# Nanobody mutations against a Pseudonocardiaceae head-to-tail stopper

The site on this target, a head-to-tail stopper from Pseudonocardiaceae, posed the problem of covering a largely nonpolar surface while satisfying its scattered polar groups. Aromatic and aliphatic side chains, spread over strands and loops, lay alongside a glutamate and exposed backbone.

Target sequence: MIPEGLAGQVLTVSRPAGTNRYGDPLPPTEHEIPGCVLAPGGSTEDTDSADQVTARMTVYTGPEADVLATDRIVLPDGTHWAVTGGPQRYLSPFVPGSGVCVINLERVTG

Starting nanobody sequence: QVQLQESGGGLVQPGGSLRLSCAASGTTSISLFMGWYRQAPGKERELVASIFPRDFTIYAESVEGRFTISRDNVKNTLYLQMNSLKPEDTAMYYCRDYLYDSWGQGTQVTVSS

Predicted structure:
């Protein structure tokens, strides 16, 4: 849950749907996740690799947000971002349903 | 449940500084997901600052640039550094641990004369 007193944004998750029996891509499915706080910039992951062309964003949302490592996130400006490293969920051991999901995003530019 | 206790409040002149501390009792650690709130007399409680996992921070517009939230994992303590204090910052200040849904009892900050 985002902190009380912050206004979260609604983001769209675009989820690959696979292929039919003939190998044709199925249309992706979409759903929304509420209560998202966007933090421009990269993660604190190892940066000694050469990642010179990738814009990065971190999203904080509810702990049970329906996001998978293979999803794309569509921001309110219509830009598409890939989930990297899978969602990371910080759950309370004491308060069921309490926590936060951290979603790292990359948009390839250039 | 995590029990939180604030300290560091007091009376300070305008333009002065204070550092608030928030610690968990016993062997319990504070979480990675914490915040500070304040409530002035006759007003609703408002968010001052939050710190998220991976140290992302958010501030109320009225305090941005003057206040800094931080966490010291060795000391198991959340801090609020308050600089350039104004009379409008006078309030009871509370820490909150969002993961454990716990509040402290508050510490008074008074900015006057």
């Amino acid at each position: 849950m985002i902190p009380e007193g912050l206004a979260g944004q609604v983001l769209t998750v675009s989820r690959p749907a696979g292929t039919n029996r003939y190998g044709d891509p199925l249309p992706p499915t979409e759903h929304e996740i509420p209560g998202c706080v966007l933090a421009p910039g990269g993660s604190t992951e190892d940066t000694d690799s050469a990642d010179q062309v990738t814009a990065r964003m971190t999203v904080y949302t509810g702990p049970e947000a329906d996001v998978l490592a293979t999803d794309r996130i569509v921001l309110p400006d219509g830009t598409h971002w890939a989930v990297t490293g899978g969602p990371q969920r910080y759950l309370s051991p004491f308060v069921p349903g309490s926590g936060v999901c951290v979603i790292n995003l990359e948009r390839v530019t250039g | 449940q995590v029990q939180l206790q604030e300290s560091g409040g007091g009376l300070v002149q305008p333009g002065g500084s204070l550092r608030l501390s928030c610690a968990a009792s016993g062997t319990t650690s504070i979480s990675l997901f914490m915040g500070w709130y304040r409530q002035a007399p006759g007003k609703e409680r408002e968010l001052v600052a939050s710190i998220f996992p991976r140290d992302f921070t958010i501030y109320a517009e009225s305090v941005e640039g003057r206040f800094t939230i931080s966490r010291d994992n060795v000391k198991n303590t959340l801090y609020l550094q308050m600089n350039s204090l104004k009379p409008e910052d006078t309030a009871m200040y509370y820490c909150r641990d969002y993961l454990y849904d716990s509040w402290g009892q508050g510490t008074q900050v008074t900015v006057s004369s």

Residues are numbered sequentially along each chain, not by an antibody scheme. All structures and binding outcomes were predicted, with no affinity measurements behind them. Each trial made one mutation in the nanobody and was compared with the best design so far.

Trial 1. Phe33Tyr added a hydroxyl to a CDR1 ring that packed against target Pro3 and Val100. Computed binding fell sharply, and no reliable pose emerged. The hydroxyl may have been hard to accommodate in this version of the interface.

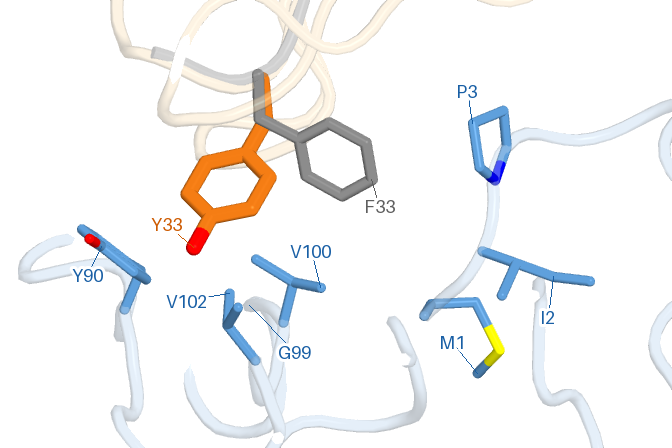
Phe33Tyr laid onto the earlier design's pose near target Met1, Pro3 and Val100, with the old side chain gray, the new one orange and target residues blue. These views use one predicted model apiece and draw its polar contacts as dashes; the discussion ignores those that don't recur across predictions.

Trial 2. Arg96Pro replaced a CDR3 arginine that formed a salt bridge with target Glu4. The variant was expected to be a much weaker binder and could not be placed with confidence. Proline removed the charge and may also have distorted the base of the loop.

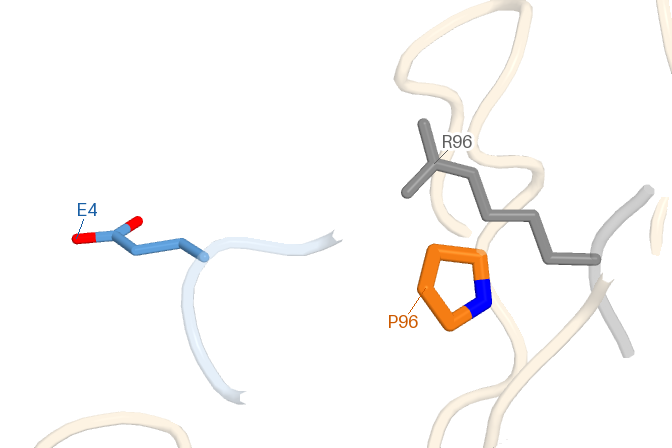
Arg96Pro beside target Glu4.

Trial 3. Phe52Thr put a small polar residue in CDR2, where the ring had touched target Pro3 and Tyr60. This was expected to hurt badly. The pose became uncertain, perhaps because threonine could not span those two residues.

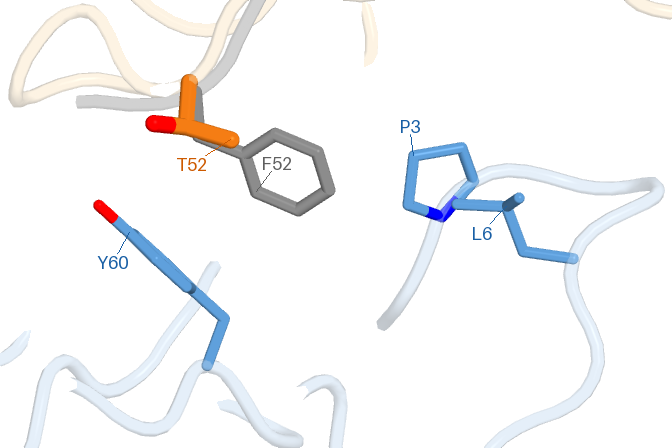
Phe52Thr laid onto the earlier design's pose, with target Pro3, Leu6 and Tyr60.

Trial 4. Pro53 in CDR2 packed against target Tyr90 and Val100, and its backbone hydrogen-bonded to target Tyr60. With Pro53Trp, computed binding dropped steeply and no dependable pose remained. The indole was probably too bulky, and the loop may have needed proline's rigidity.

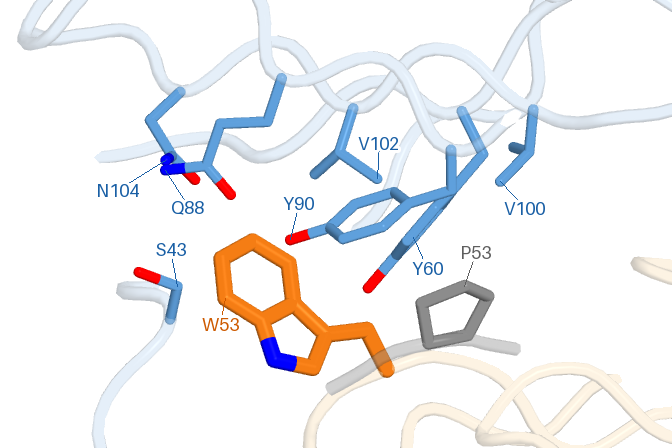
Pro53Trp among target Tyr60, Tyr90, Val100 and Val102.

Trial 5. Leu99Glu introduced a charge in CDR3, where leucine lay against target Tyr90, Leu91 and Ser92 and made backbone hydrogen bonds to target Ser92 and Ser98. A far weaker binder was expected. The complex was not confidently modelled, plausibly because a carboxylate is costly to bury there.

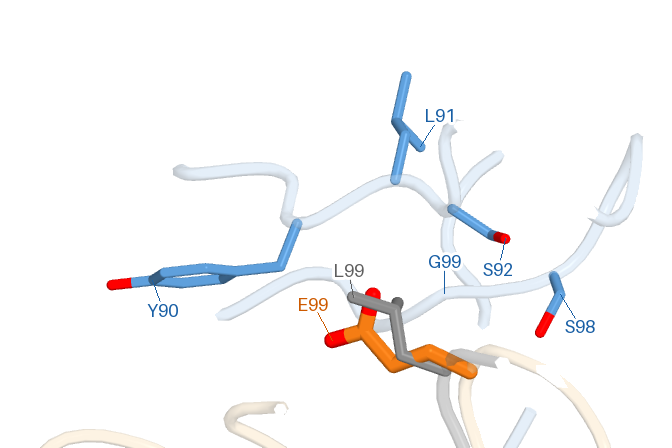
Leu99Glu laid onto the earlier design's pose, with target Tyr90, Leu91, Ser92 and Ser98.

Trial 6. Phe52Ile exchanged the ring touching target Pro3 and Tyr60 for a branched aliphatic group. Computed binding went down heavily, again without a trustworthy pose. Hydrophobicity alone seemed insufficient, suggesting that the ring's reach or flatness mattered.

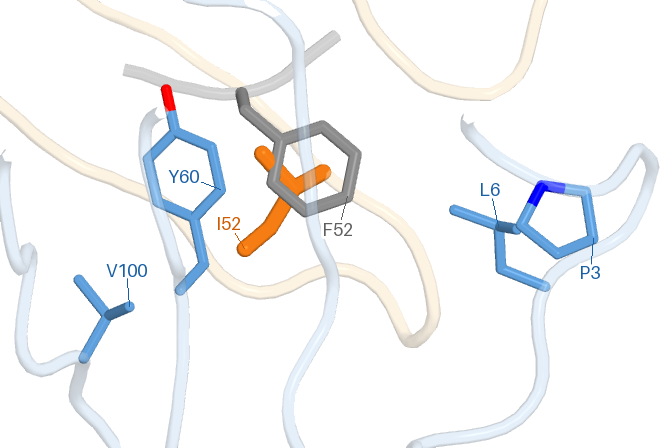
Phe52Ile near target Pro3, Leu6 and Tyr60.

Trial 7. Phe33Met placed a flexible chain where the ring met target Pro3 and Val100. The mutation was expected to hurt, and the pose was left in doubt. Methionine may have offered a less well-defined packing surface.

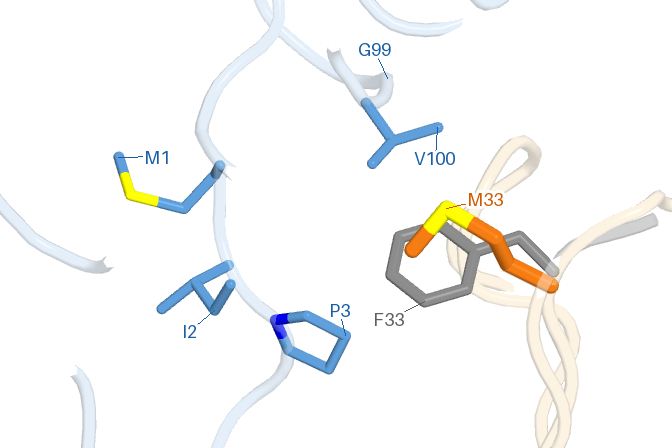
Phe33Met near target Met1, Pro3 and Val100.

Trial 8. Phe56Val shortened a CDR2 side chain that rested on target Ala39 and Tyr60. Computed binding went down, with no convincing placement of the nanobody. Valine probably covered too little of this patch. The starting sequence was still the best design so far.

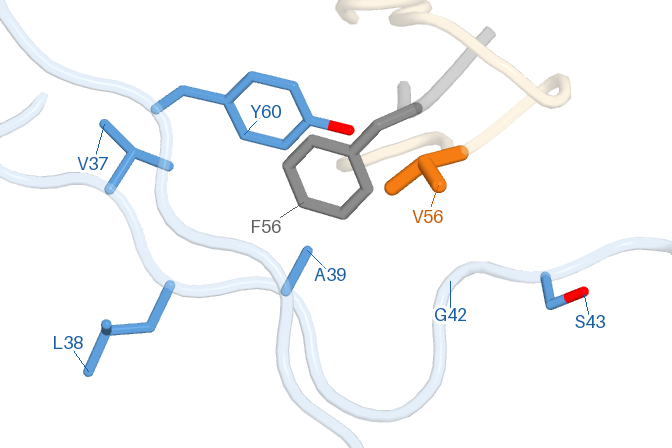
Phe56Val with target Ala39, Tyr60 and their neighbours.

Trial 9. Tyr100Met replaced the CDR3 ring that lay against target Pro93 and Phe94. The variant was expected to be a stronger binder and was carried forward. Met100 kept both contacts, while nanobody Leu99 traded its packing on target Leu91 and Ser92 for Gly99, and nanobody Phe33 reached target Met1. The flexible side chain may have let CDR3 settle differently.

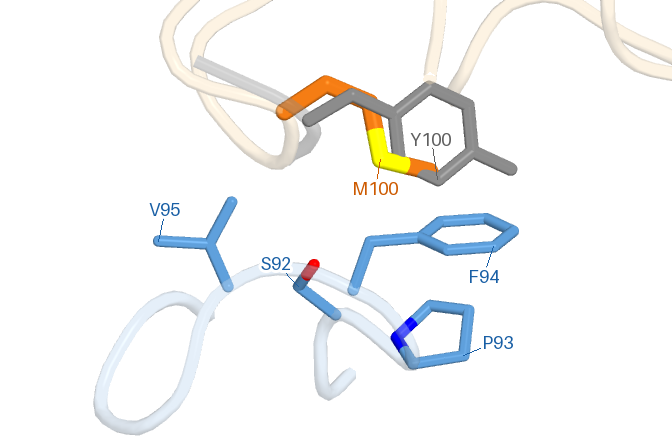
Tyr100Met against target Pro93 and Phe94.

Trial 10. Ser29Pro altered a CDR1 residue with no persistent contact with the target. Computed binding went up, and the mutation was kept. Pro29 made no steady contact either, and nanobody Phe33 lost its touch on target Met1. The contacts did not explain the gain, although proline might have stiffened the loop.

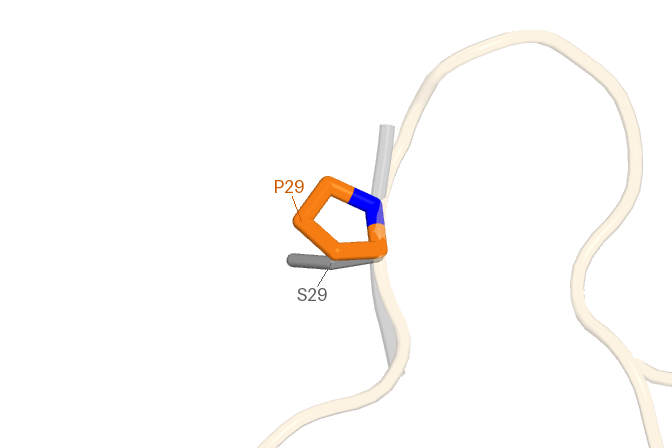
Ser29Pro, with no target residue close enough to be drawn.

Trial 11. Leu99Gly removed a side chain that now packed against target Gly99, at a position whose backbone bonded to target Ser92 and Ser98. This was expected to hurt greatly. Only the Ser92 bond survived, and nanobody Met100 left target Pro93, although nanobody Thr28 reached target Phe94. Leucine probably helped hold CDR3 in place.

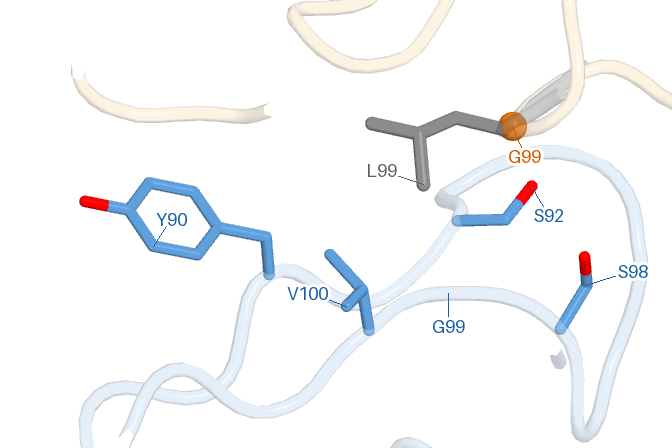
Leu99Gly near target Ser92, Ser98 and Gly99.

Trial 12. Phe33Ile substituted a branched side chain for the ring on target Pro3 and Val100. The result was expected to be a much weaker binder. Ile33 touched only Val100, and the backbone of nanobody Tyr98 lost its bond to target Ser98. Bridging both partners appeared to call for a ring.

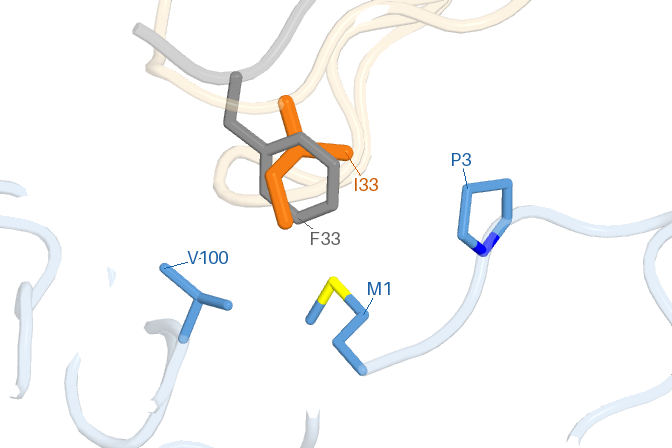
Phe33Ile with target Met1, Pro3 and Val100.

Trial 13. Leu99Tyr enlarged the residue that packed on target Gly99 and bonded through its backbone to target Ser92 and Ser98. Computed binding fell a long way. Tyr99 kept Gly99 and Ser92 and reached target Tyr90, but lost the Ser98 bond. Nanobody Leu32 and Met100 parted from target Tyr90 and Pro93, respectively, suggesting that the ring displaced its neighbours.

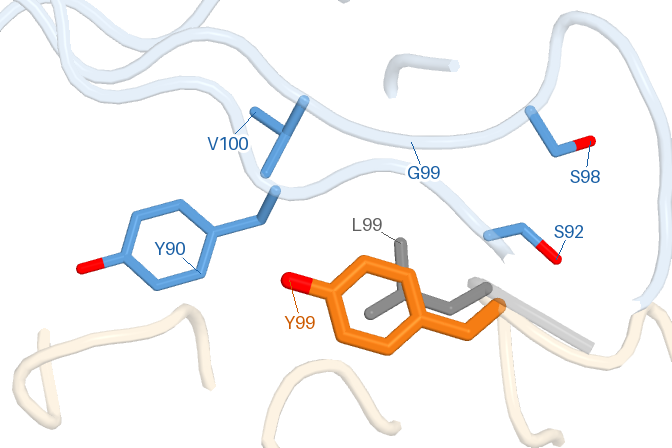
Leu99Tyr among target Tyr90, Ser92, Ser98 and Gly99.

Trial 14. Arg54Glu reversed the charge of a CDR2 residue that, in the best design so far, hydrogen-bonded to target Gln88 and Asn104 and packed against target Val102. It was expected to hurt. Glu54 found no steady partner, and the pose shifted: nanobody Phe33 left target Pro3 for Tyr60, Tyr90 and Val102, while nanobody Leu32 and Leu47 lost target Tyr90 and Leu6, respectively. Giving up arginine's contacts without a replacement was the likely cost.

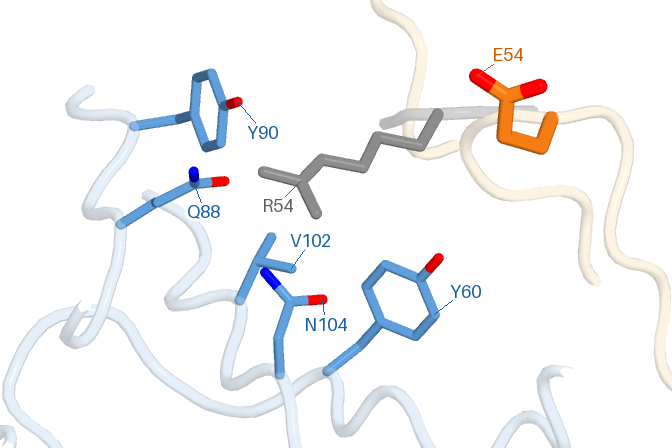
Arg54Glu near target Gln88, Val102 and Asn104.

Trial 15. Phe52Asn put an amide in place of the ring contacting target Pro3 and Tyr60. A far weaker binder was expected, and no pose could be trusted. Like threonine and isoleucine, asparagine probably failed to fill the space.

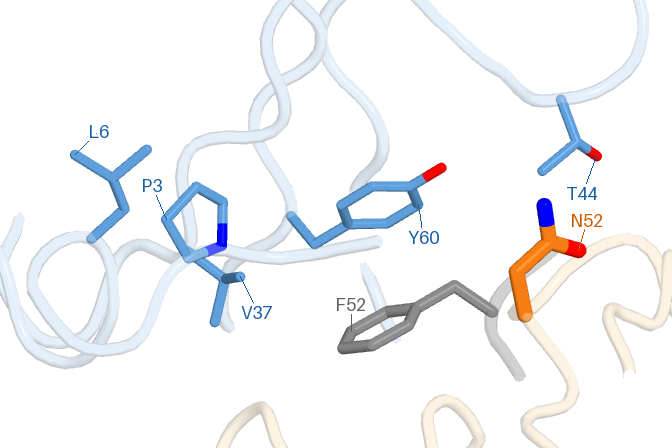
Phe52Asn near target Pro3, Leu6 and Tyr60.

Trial 16. Arg54Asp placed a short acid where arginine engaged target Gln88, Asn104 and Val102. The mutation was expected to help and was retained. Asp54 packed against target Tyr60 and hydrogen-bonded to it, and nanobody Tyr37 gained a bond to target Glu4. The backbones of nanobody Pro53 and Tyr98 lost their bonds to target Tyr60 and Ser98, respectively. Since glutamate had fared worse, aspartate's shorter reach probably mattered more than charge alone.

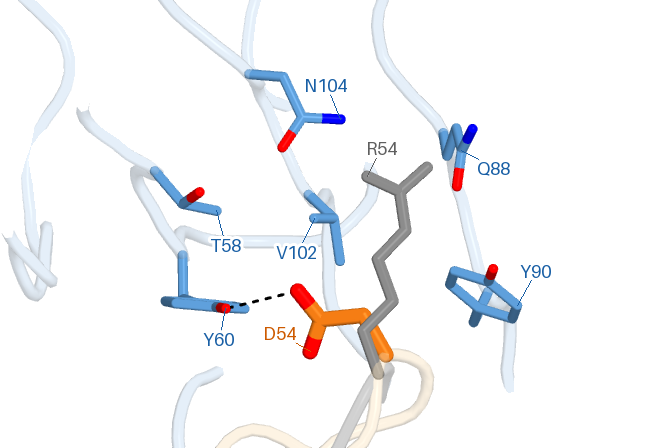
Arg54Asp with target Tyr60, Gln88, Val102 and Asn104.

Trial 17. Phe33Tyr was tried again on the ring touching target Pro3 and Val100, now alongside Ser29Pro/Arg54Asp/Tyr100Met. Computed binding rose, making this the best design so far. Tyr33 kept both contacts and added a hydrogen bond to the backbone of target Met1. The intervening mutations may have positioned the hydroxyl better than in trial 1, but no variant isolated which of them mattered.

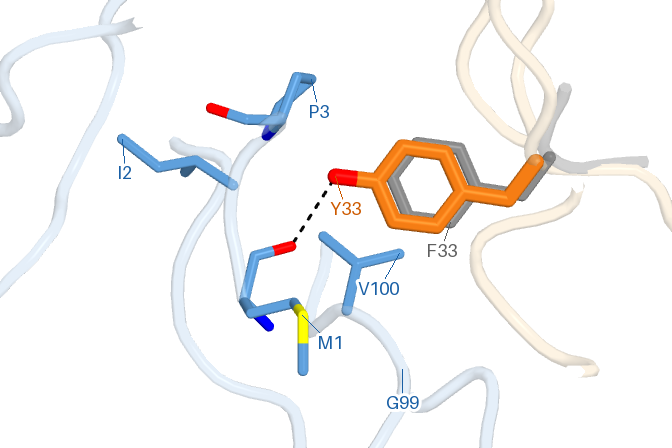
Phe33Tyr beside target Met1, Pro3 and Val100.

Trial 18. Asp101Val made a CDR3 residue that touched target Val95 nonpolar. Computed binding was essentially unchanged, so aspartate stayed. Val101 made the same contact, suggesting little preference between the two here.

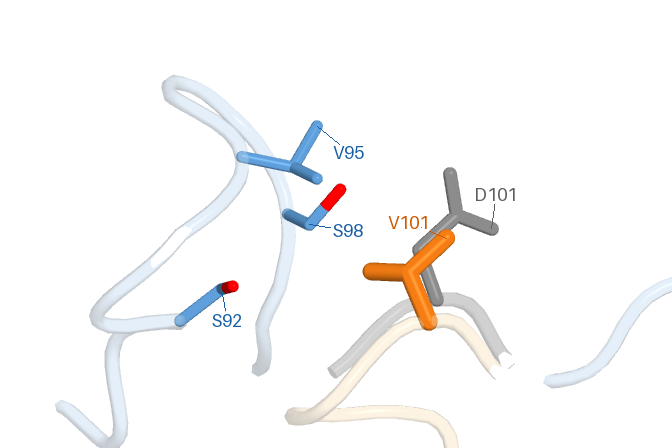
Asp101Val beside target Val95.

Trial 19. Met100Tyr restored the original ring where methionine packed on target Pro93 and Phe94. It was expected neither to help nor to hurt, and methionine remained. Tyr100 kept both contacts, and nanobody Leu99 moved from target Gly99 back to Leu91 and Ser92. Methionine's earlier advantage thus seemed to depend on the surrounding sequence.

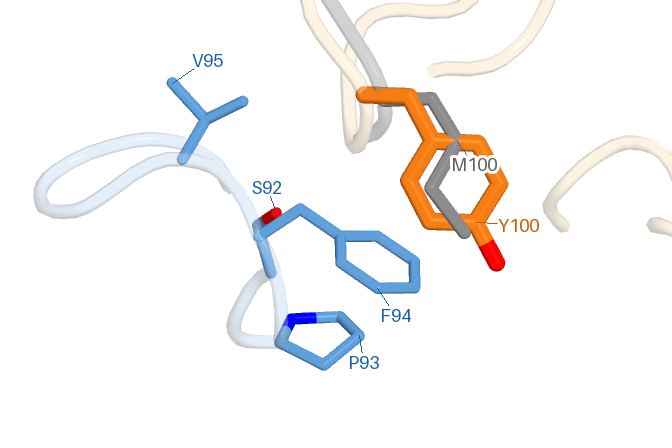
Met100Tyr against target Pro93 and Phe94.

The best design overall came from trial 17 and carried Ser29Pro/Phe33Tyr/Arg54Asp/Tyr100Met. It had a confidently modelled interface and was expected to be a much stronger binder than the starting nanobody.

Final nanobody sequence: QVQLQESGGGLVQPGGSLRLSCAASGTTPISLYMGWYRQAPGKERELVASIFPDDFTIYAESVEGRFTISRDNVKNTLYLQMNSLKPEDTAMYYCRDYLMDSWGQGTQVTVSS

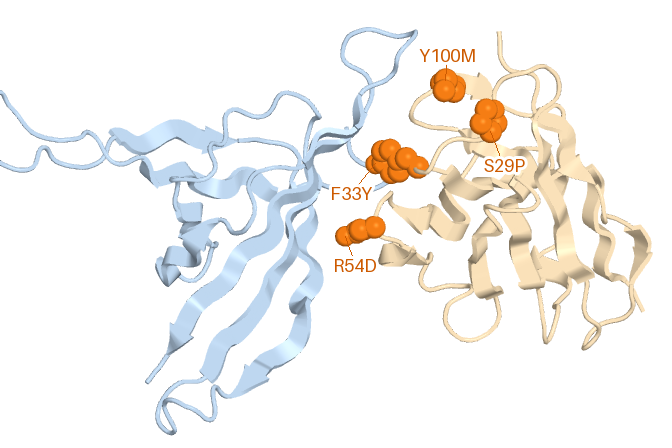
The final complex, with the target pale blue, the nanobody pale orange and the side chains that differ from the start as orange spheres.

For this target, the predictions favored aromatic rings at nanobody positions 33, 52 and 56, covering target Pro3, Val100, Tyr60 and Ala39. Every non-aromatic replacement tried there lowered computed binding. Tyrosine at 33, bonded to the target Met1 backbone, was preferred only once the other mutations were present. In CDR2, the predictions also favored compact Pro53 against target Tyr90 and Val100, and aspartate rather than glutamate at 54, bonded to target Tyr60. Proline was favored at 29, away from direct contact.

In CDR3, the models preferred leucine at 99, with its backbone bonded to target Ser92, over glutamate, glycine or tyrosine. Position 100 ultimately accepted methionine or tyrosine against target Pro93 and Phe94, and position 101 accepted aspartate or valine. Nanobody Tyr37, Leu47 and Ile58 held target Glu4 and Leu6, but were never varied. The predictions argued against tryptophan at 53 and proline at 96, although the Arg96 salt bridge was not among the final contacts.